# Swap by swap: a nanobody against a phytocyanin domain

The target, from a phytocyanin domain-containing protein of Marchantiales: MESWRKMSSAVLVVMMFIGFSNAFPYQLFHQDLVVGGDAGWRVGYDYKSWGNEVPVRVGDILEFRYTIGEHTLTLLKSREAFDKCDMSDPVEEYEDGDTRIELTKPGWMYFVDAYGDHCDIGVKMAIKVAP

The starting nanobody: EVQLQASGGGLVQPGGSLRLSCAASGITGSIFRSSWYRQAPGKQREVVATIGRKGRTSYQDSVEGRFTISRDMAKNTVYLQMNSLKPEDTAVYFCNADIRRRNIDSYWGQGTQVTVSS

In silico complex, binder last:
């Protein structure tokens, strides 16, 4: 009930701002998003839902927050590599505990945690980047 | 078989210095991250210093400015230079390495005792 009402109100507000967004500079729509929100990048969070439900576009920044020595971040080339947790040919890897990724191209991006068995147990996210 | 050998511990007076070494052997991948941890009696093991694969370092607040992590990639050895030592630094020090093969796995060395006594 409440989520239905909130969706209706949010839709009306978004439609009004869509009309104004064509008149504003790009930086007004630049988002910095923490993947997983307050949970960050950890075991046991539903990144499939986060990646499917959070709209992102070219120019946004994804921030991955994690404890150094417990997680890492690996960007993979393809859905196949992502599905298999095949980290043999990564695009890039990070270990710095607070990784910020600027989204520069539309299309799918595939993020996994290469530490231990984390990718196999669900510390991975596929997300589609809108133009 | 990956083995990490920590050395360089000992007994030192407050204000003194020690240099710890951690030599890695049996590496069949690339070292992704190296760290020093310490554990005082009755306390949990805690990270002291970390050096990443591109050389970025980070330090626990209580040791920053006094301790320096460094490495010699040709020797697969990581160092911890410990200056201005305090009794609170007394602990067993452990080296740790994250090594990338298929996955990143973590390896630990045996501890080396550091004792700072007045």
């Amino acid at each position: 009930m409440e989520s239905w009402r909130k969706m209706s109100s949010a839709v009306l507000v978004v439609m009004m701002f869509i009309g104004f967004s064509n008149a504003f500079p790009y930086q007004l729509f630049h988002q910095d998003l923490v993947v997983g929100g307050d949970a960050g990048w950890r075991v046991g969070y539903d990144y499939k839902s986060w990646g499917n439900e959070v709209p992102v576009r070219v120019g946004d920044i994804l921030e991955f927050r994690y404890t150094i020595g417990e997680h890492t971040l690996t960007l993979l080339k393809s859905r196949e590599a992502f599905d298999k947790c095949d980290m043999s040919d990564p695009v890039e890897e990070y270990e710095d505990g607070d990784t910020r990724i600027e989204l520069t191209k539309p299309g799918w991006m595939y993020f996994v945690d290469a530490y231990g068995d984390h990718c196999d147990i669900g510390v991975k996210m596929a997300i589609k980047v809108a133009p | 078989e990956v083995q990490l050998q920590a050395s360089g511990g000992g007994l030192v007076q407050p204000g003194g210095s020690l240099r710890l070494s951690c030599a890695a052997s049996g590496i069949t991948g690339s070292i992704f991250r190296s760290s020093w941890y310490r554990q005082a009696p009755g306390k949990q093991r805690e990270v002291v210093a970390t050096i990443g694969r591109k050389g970025r370092t980070s330090y626990q607040d209580s040791v920053e400015g006094r301790f320096t992590i460094s490495r010699d990639m040709a020797k697969n050895t990581v160092y911890l230079q410990m200056n201005s030592l305090k009794p609170e630094d007394t602990a067993v020090y452990f080296c740790n390495a994250d090594i990338r093969r298929r996955n990143i796995d973590s390896y630990w060395g045996q501890g080396t005792q550091v004792t700072v006594s007045s």

The site combines an acidic target stretch (E92, E93, E95) with target loops around T72, M87 and Y115. Initially, the binder's F32 (CDR1), R53 and K54 (CDR2) and R100 (CDR3) meet the acidic stretch, while its I104 (CDR3) lies along target A114 to G116.

Both the structures and the effect of each swap come from computational prediction, not measurement. Each design modifies the parent sequence, the best so far. Numbering is sequential along each chain, with no antibody scheme, and residues are the binder's unless labelled as the target's.

## Design 1: R56Y+D105Y

Predicted affinity falls with R56Y+D105Y. R56 rests against target D96, D105 grazes target G116, and the variant cannot be placed reliably. Losing a positive charge beside an aspartate may hurt, but either tyrosine could be responsible.

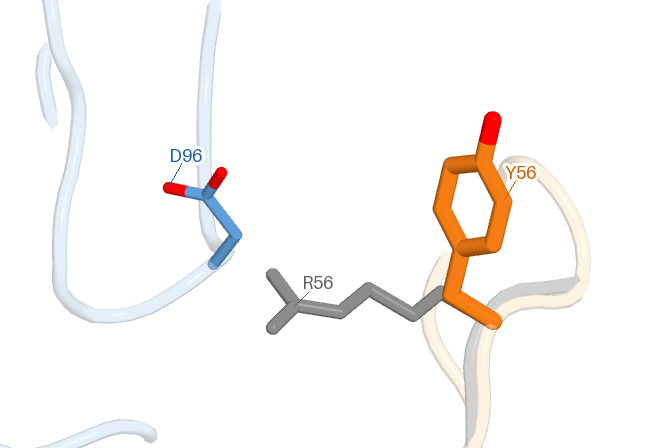
R56Y overlaid on the parent pose near target D96, with the old side chain gray, the new one orange and the target blue. Throughout, dashed lines are the polar contacts of just the one model drawn; some don't hold up in repeat predictions, and the text doesn't count them.

## Design 2: R102P

R102P lowers predicted affinity. The arginine only brushes target K84, C85, M87 and D120, and the proline's placement is uncertain. Such light contacts do not readily explain the loss.

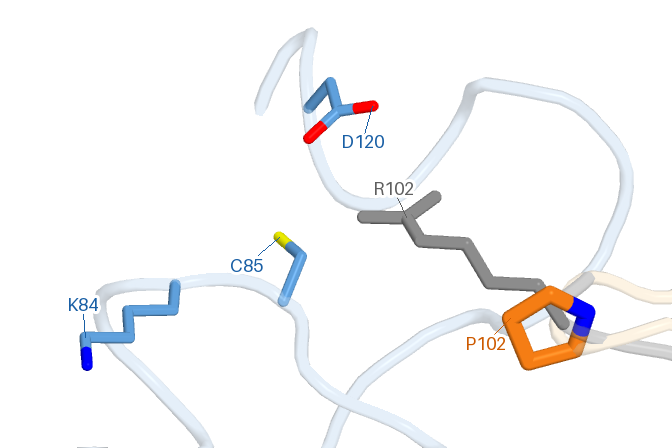
R102P with target K84, C85 and D120.

## Design 3: R100E+I104D

With R100E+I104D, predicted affinity falls sharply. R100 forms a salt bridge with target E93, and I104 nestles against target T72, A114 and Y115. No dependable pose emerges; plausibly the glutamate is repelled, while the aspartate puts charge into a nonpolar contact.

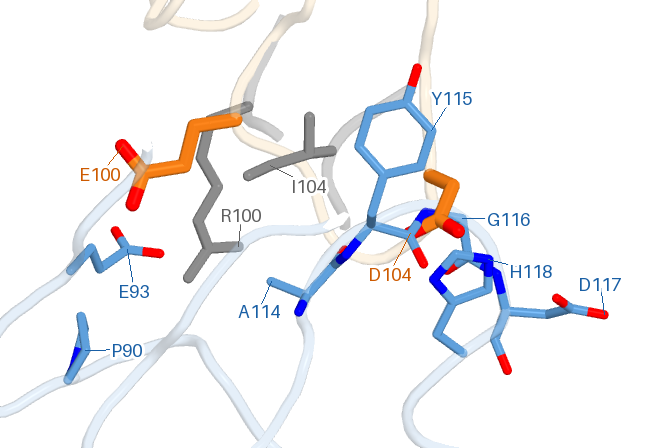
R100E+I104D overlaid on the parent pose, with target P90, E93 and A114 to H118.

## Design 4: R53S+N103R

R53S+N103R raises predicted affinity, and both swaps are kept. S53 gives up a salt bridge to target E92 but adds a hydrogen bond to target E95. R103 retains the asparagine's bond to the target G116 backbone and also packs there.

Elsewhere, R33 gains a salt bridge to target E95 and R102 a backbone bond to target M87, while R100 and I104 lose some packing. Either swap could drive this rearrangement.

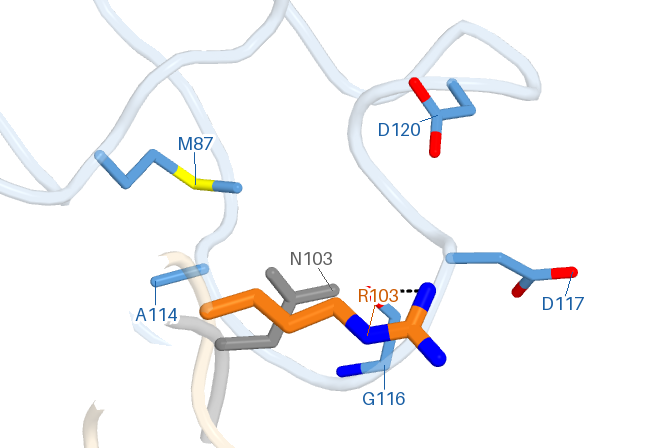
N103R with target M87, G116 and D120.

## Design 5: R102P+S106T

Predicted affinity holds about level with R102P+S106T, so the parent sequence stays. Proline trades R102's hydrogen bonds to the backbone of target K84, C85 and M87 for packing against target M87 and S88, perhaps an even exchange here. Neither residue at 106 makes a lasting contact.

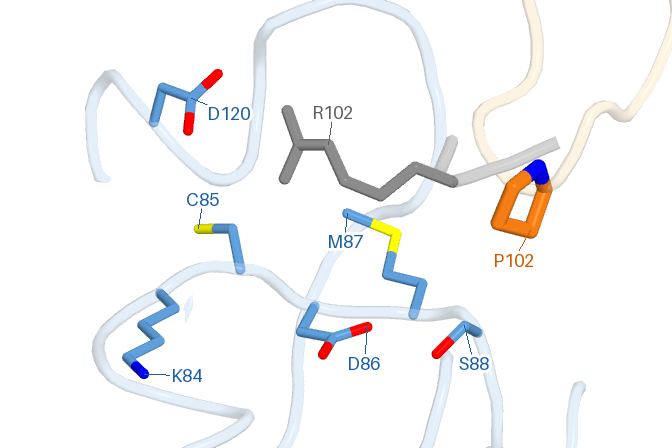
R102P with target K84 to S88 and D120.

## Design 6: R33Y+I104Q

R33Y+I104Q brings a large fall in predicted affinity. Tyrosine cannot reproduce R33's salt bridge to target E95, and glutamine makes I104's contact with target A114 and Y115 more polar. Either could explain why the variant finds no clear pose.

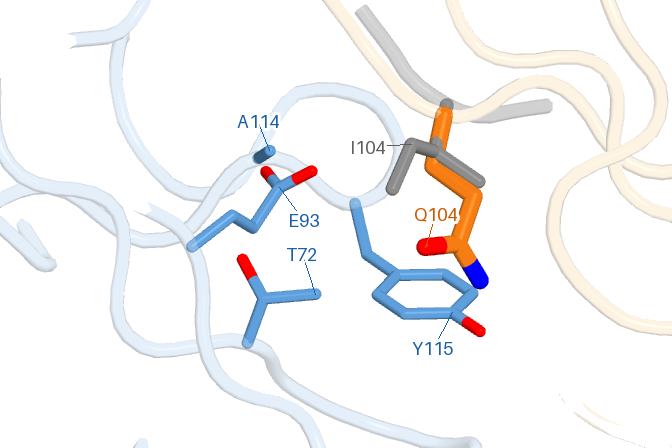
I104Q overlaid on the parent pose, with target T72, E93, A114 and Y115.

## Design 7: F32M

F32M alone sends predicted affinity down steeply. The phenylalanine lies against target T72, E93 and E95, whereas the methionine variant has no trustworthy placement. Both are hydrophobic, so the ring's flat, rigid shape probably matters.

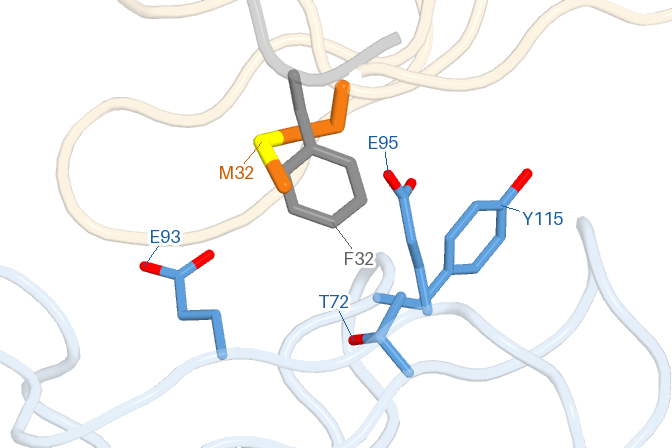
F32M with target T72, E93, E95 and Y115.

## Design 8: S58N+D98A+R102P+S106T

Predicted affinity rises with S58N+D98A+R102P+S106T, which becomes the parent sequence. A98 loses the aspartate's hydrogen bond to target Y115 but still packs against it, now joined by T106. P102 exchanges its hydrogen bonds for contact with target S88, R103 shifts its packing to target M87, and N58 has no steady partner.

Since R102P+S106T was neutral, S58N or D98A apparently tips the balance. Removing a charge beside the target's aromatic ring is one possible reason.

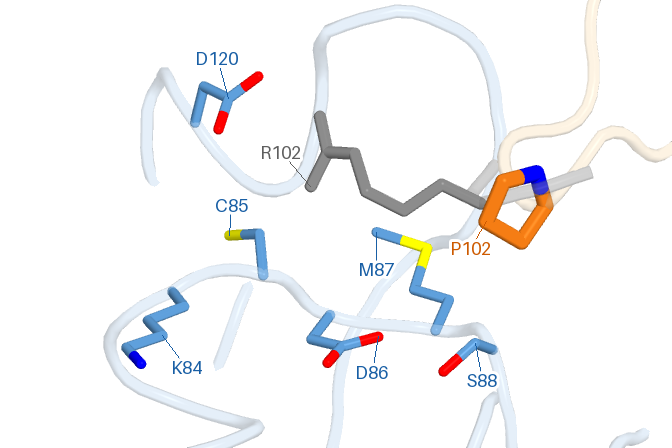
R102P with target K84 to S88 and D120.

## Design 9: R56L+A98D+R103P+I104P

R56L+A98D+R103P+I104P cuts predicted affinity severely. In the parent sequence, R103 pairs with target D120, and I104's backbone hydrogen-bonds to target A114 and G116. Proline lacks both the charge and the backbone NH, which may explain the unresolved pose, though the other swaps could contribute.

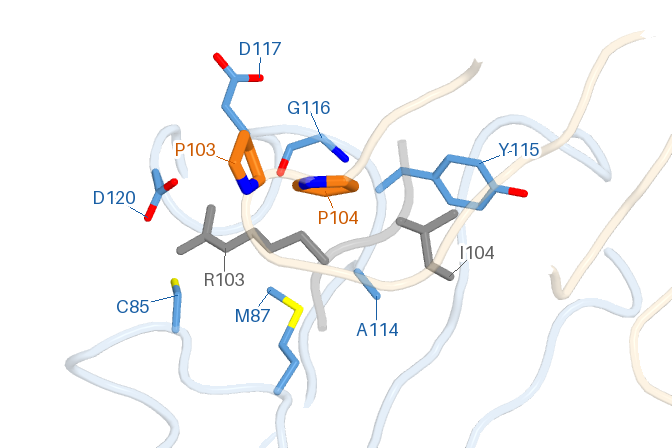
R103P+I104P overlaid on the parent pose, with target M87, A114 to D117 and D120.

## Design 10: G52K+R100I+R103Q+I104V

Predicted affinity plunges with G52K+R100I+R103Q+I104V. The arginines that pair with target E93 and D120 both disappear, I104 shrinks, and lysine adds bulk where G52 skims target E95. With no reliable pose, these effects cannot be separated.

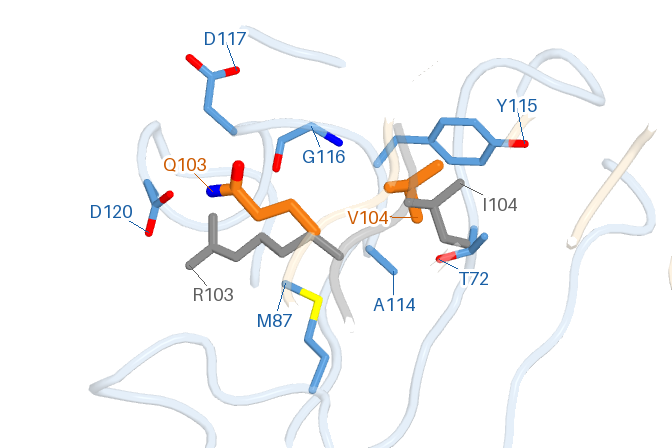
R103Q+I104V overlaid on the parent pose, with target T72, M87, Y115 and D120.

## Design 11: R103Y+D105G

A steep fall in predicted affinity follows R103Y+D105G. R103 bonds to the backbone of target C85 and G116 and pairs with target D120, a network tyrosine is unlikely to match. Glycine may also loosen CDR3, and the variant's position is uncertain.

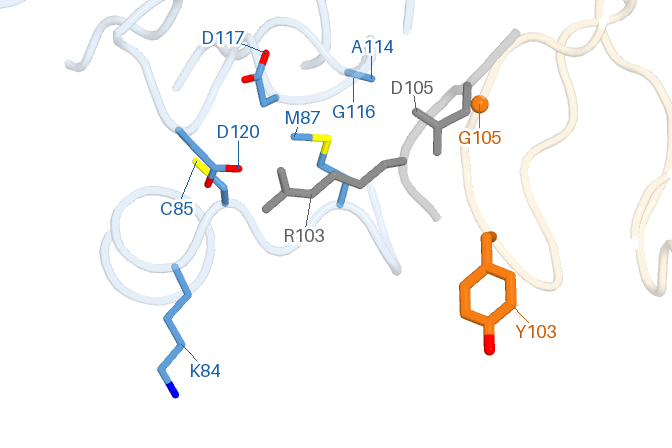
R103Y+D105G overlaid on the parent pose, with target C85, M87, G116 and D120.

## Design 12: R33T+G52R+R103F+T106I

R33T+G52R+R103F+T106I greatly lowers predicted affinity. No convincing pose remains, possibly because the salt bridges from R33 to target E95 and from R103 to target D120 are removed together. Extra bulk at 52 and 106 may add strain.

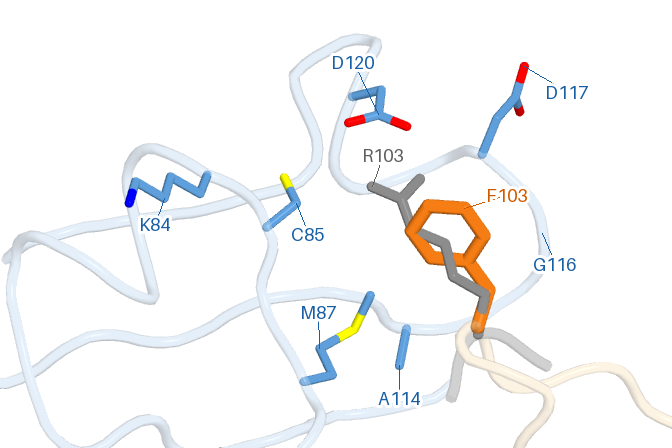
R103F with target C85, M87, G116 and D120.

## Design 13: S30T+R56T

With S30T+R56T, predicted affinity rises, and both swaps carry forward. Neither threonine contacts the target steadily, and R56's glancing touch on target D96 goes. The benefit may be indirect: R33 now packs against target I68 and E95 and bonds to the latter's backbone.

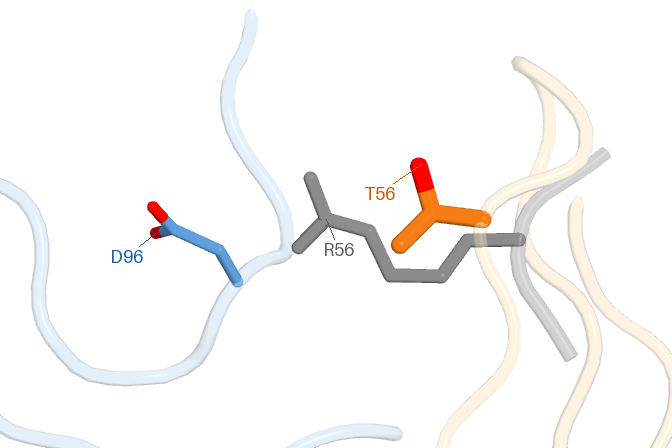
R56T with target D96.

## Design 14: N58G+R103Y

Predicted affinity falls heavily with N58G+R103Y. The variant cannot be positioned with confidence. N58 merely grazes target I68, so losing R103's contacts with target C85, M87, G116 and D120 is the likelier cause.

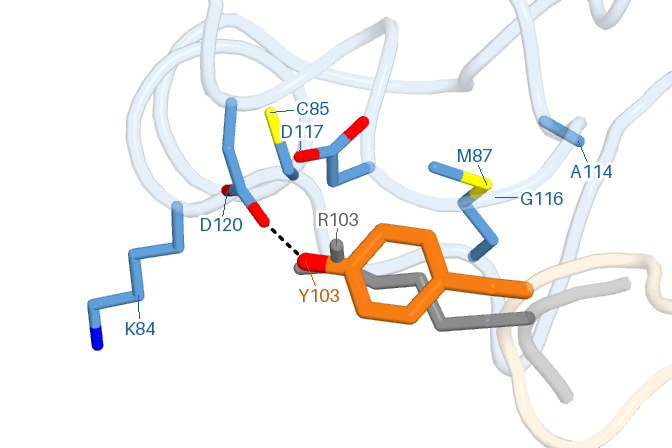
R103Y with target C85, M87, G116 and D120.

## Design 15: R33E+G52N+I104D+T106K

R33E+G52N+I104D+T106K drives predicted affinity far down. R33E reverses the charge facing target E95, while I104D and T106K put charges where both residues packed against target Y115. Any of these could underlie the poorly defined pose, as could filling out G52.

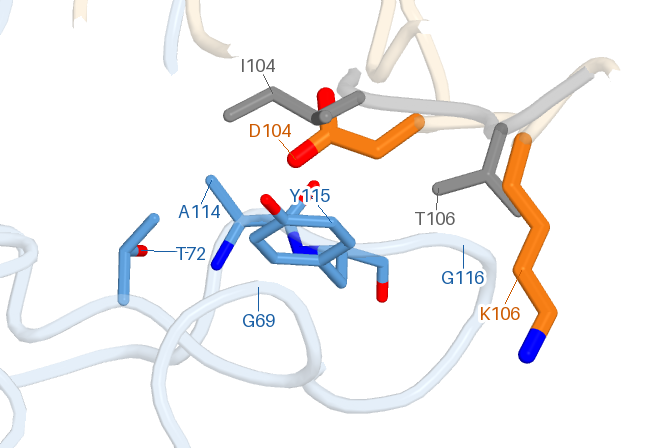
I104D+T106K overlaid on the parent pose, with target G69, T72 and A114 to G116.

## Design 16: G52L+P102F

For G52L+P102F, predicted affinity falls sharply. L52 reaches target I68, while R33 leaves that residue and the target E95 backbone for target G69 and Y115. F32 loses contact with target E93. F102 only skims target M87, giving up proline's packing against target S88. The larger side chains may be displacing their neighbours.

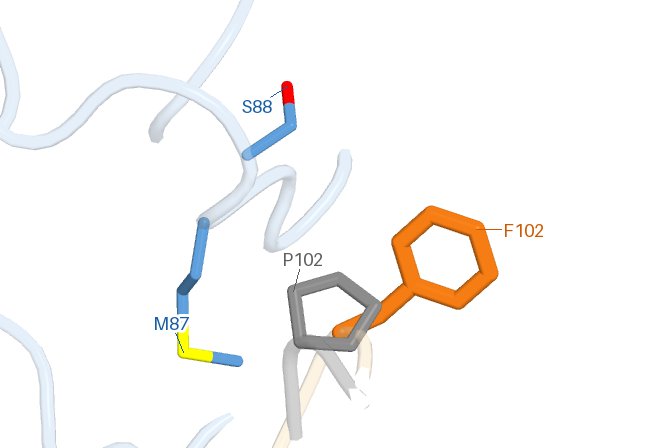
P102F with target M87 and S88.

## Design 17: S34M

S34M raises predicted affinity and is kept. Neither serine nor methionine has a stable target contact, and R33 loses packing against target I68 and E95. The contacts do not explain this gain.

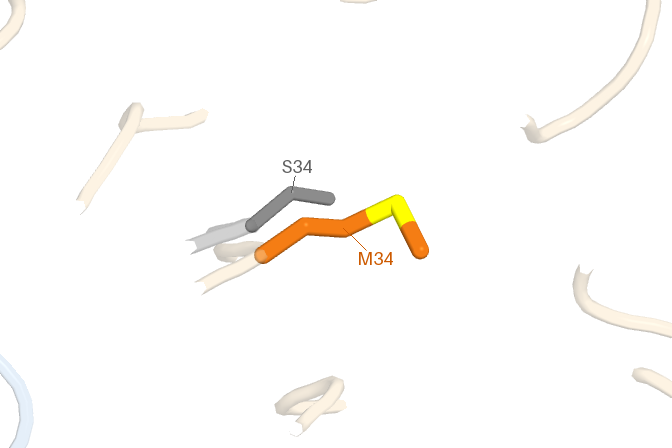
S34M, with no target residue near enough to draw.

## The resulting nanobody

Design 17 is the best overall, with predicted affinity far above the start and a confidently modelled interface. It carries S30T+S34M+R53S+R56T+S58N+D98A+R102P+N103R+S106T.

Its sequence: EVQLQASGGGLVQPGGSLRLSCAASGITGTIFRMSWYRQAPGKQREVVATIGSKGTTNYQDSVEGRFTISRDMAKNTVYLQMNSLKPEDTAVYFCNAAIRRPRIDTYWGQGTQVTVSS

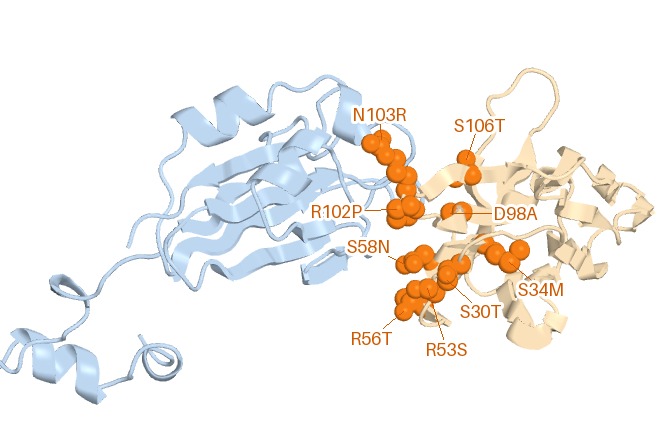
The final complex, with the target pale blue, the binder pale orange and side chains that differ from the start as orange spheres.

## What this target wants

The predictions favor arginines at binder positions 33, 100 and 103, paired with target E95, E93 and D120 respectively. They also favor F32's ring against target T72, E93 and E95, and a nonpolar I104 whose backbone bonds to target A114 and G116. Of these five positions, only 32 was tested alone.

Around this core, the favored side chains are compact: S53 bonding to target E95, and A98 and T106 against target Y115. Proline at 102 depends on context, appearing in a loss, a tie and a gain.

The predictions argue against acids facing the target's acids, polar residues or proline at 104, and replacing F32 or R103. Every design that enlarges G52 also fares badly, though always alongside other swaps. Positive charge seems useful at particular spots rather than everywhere, since R53 and R56 are both replaced in designs whose predicted affinity rises.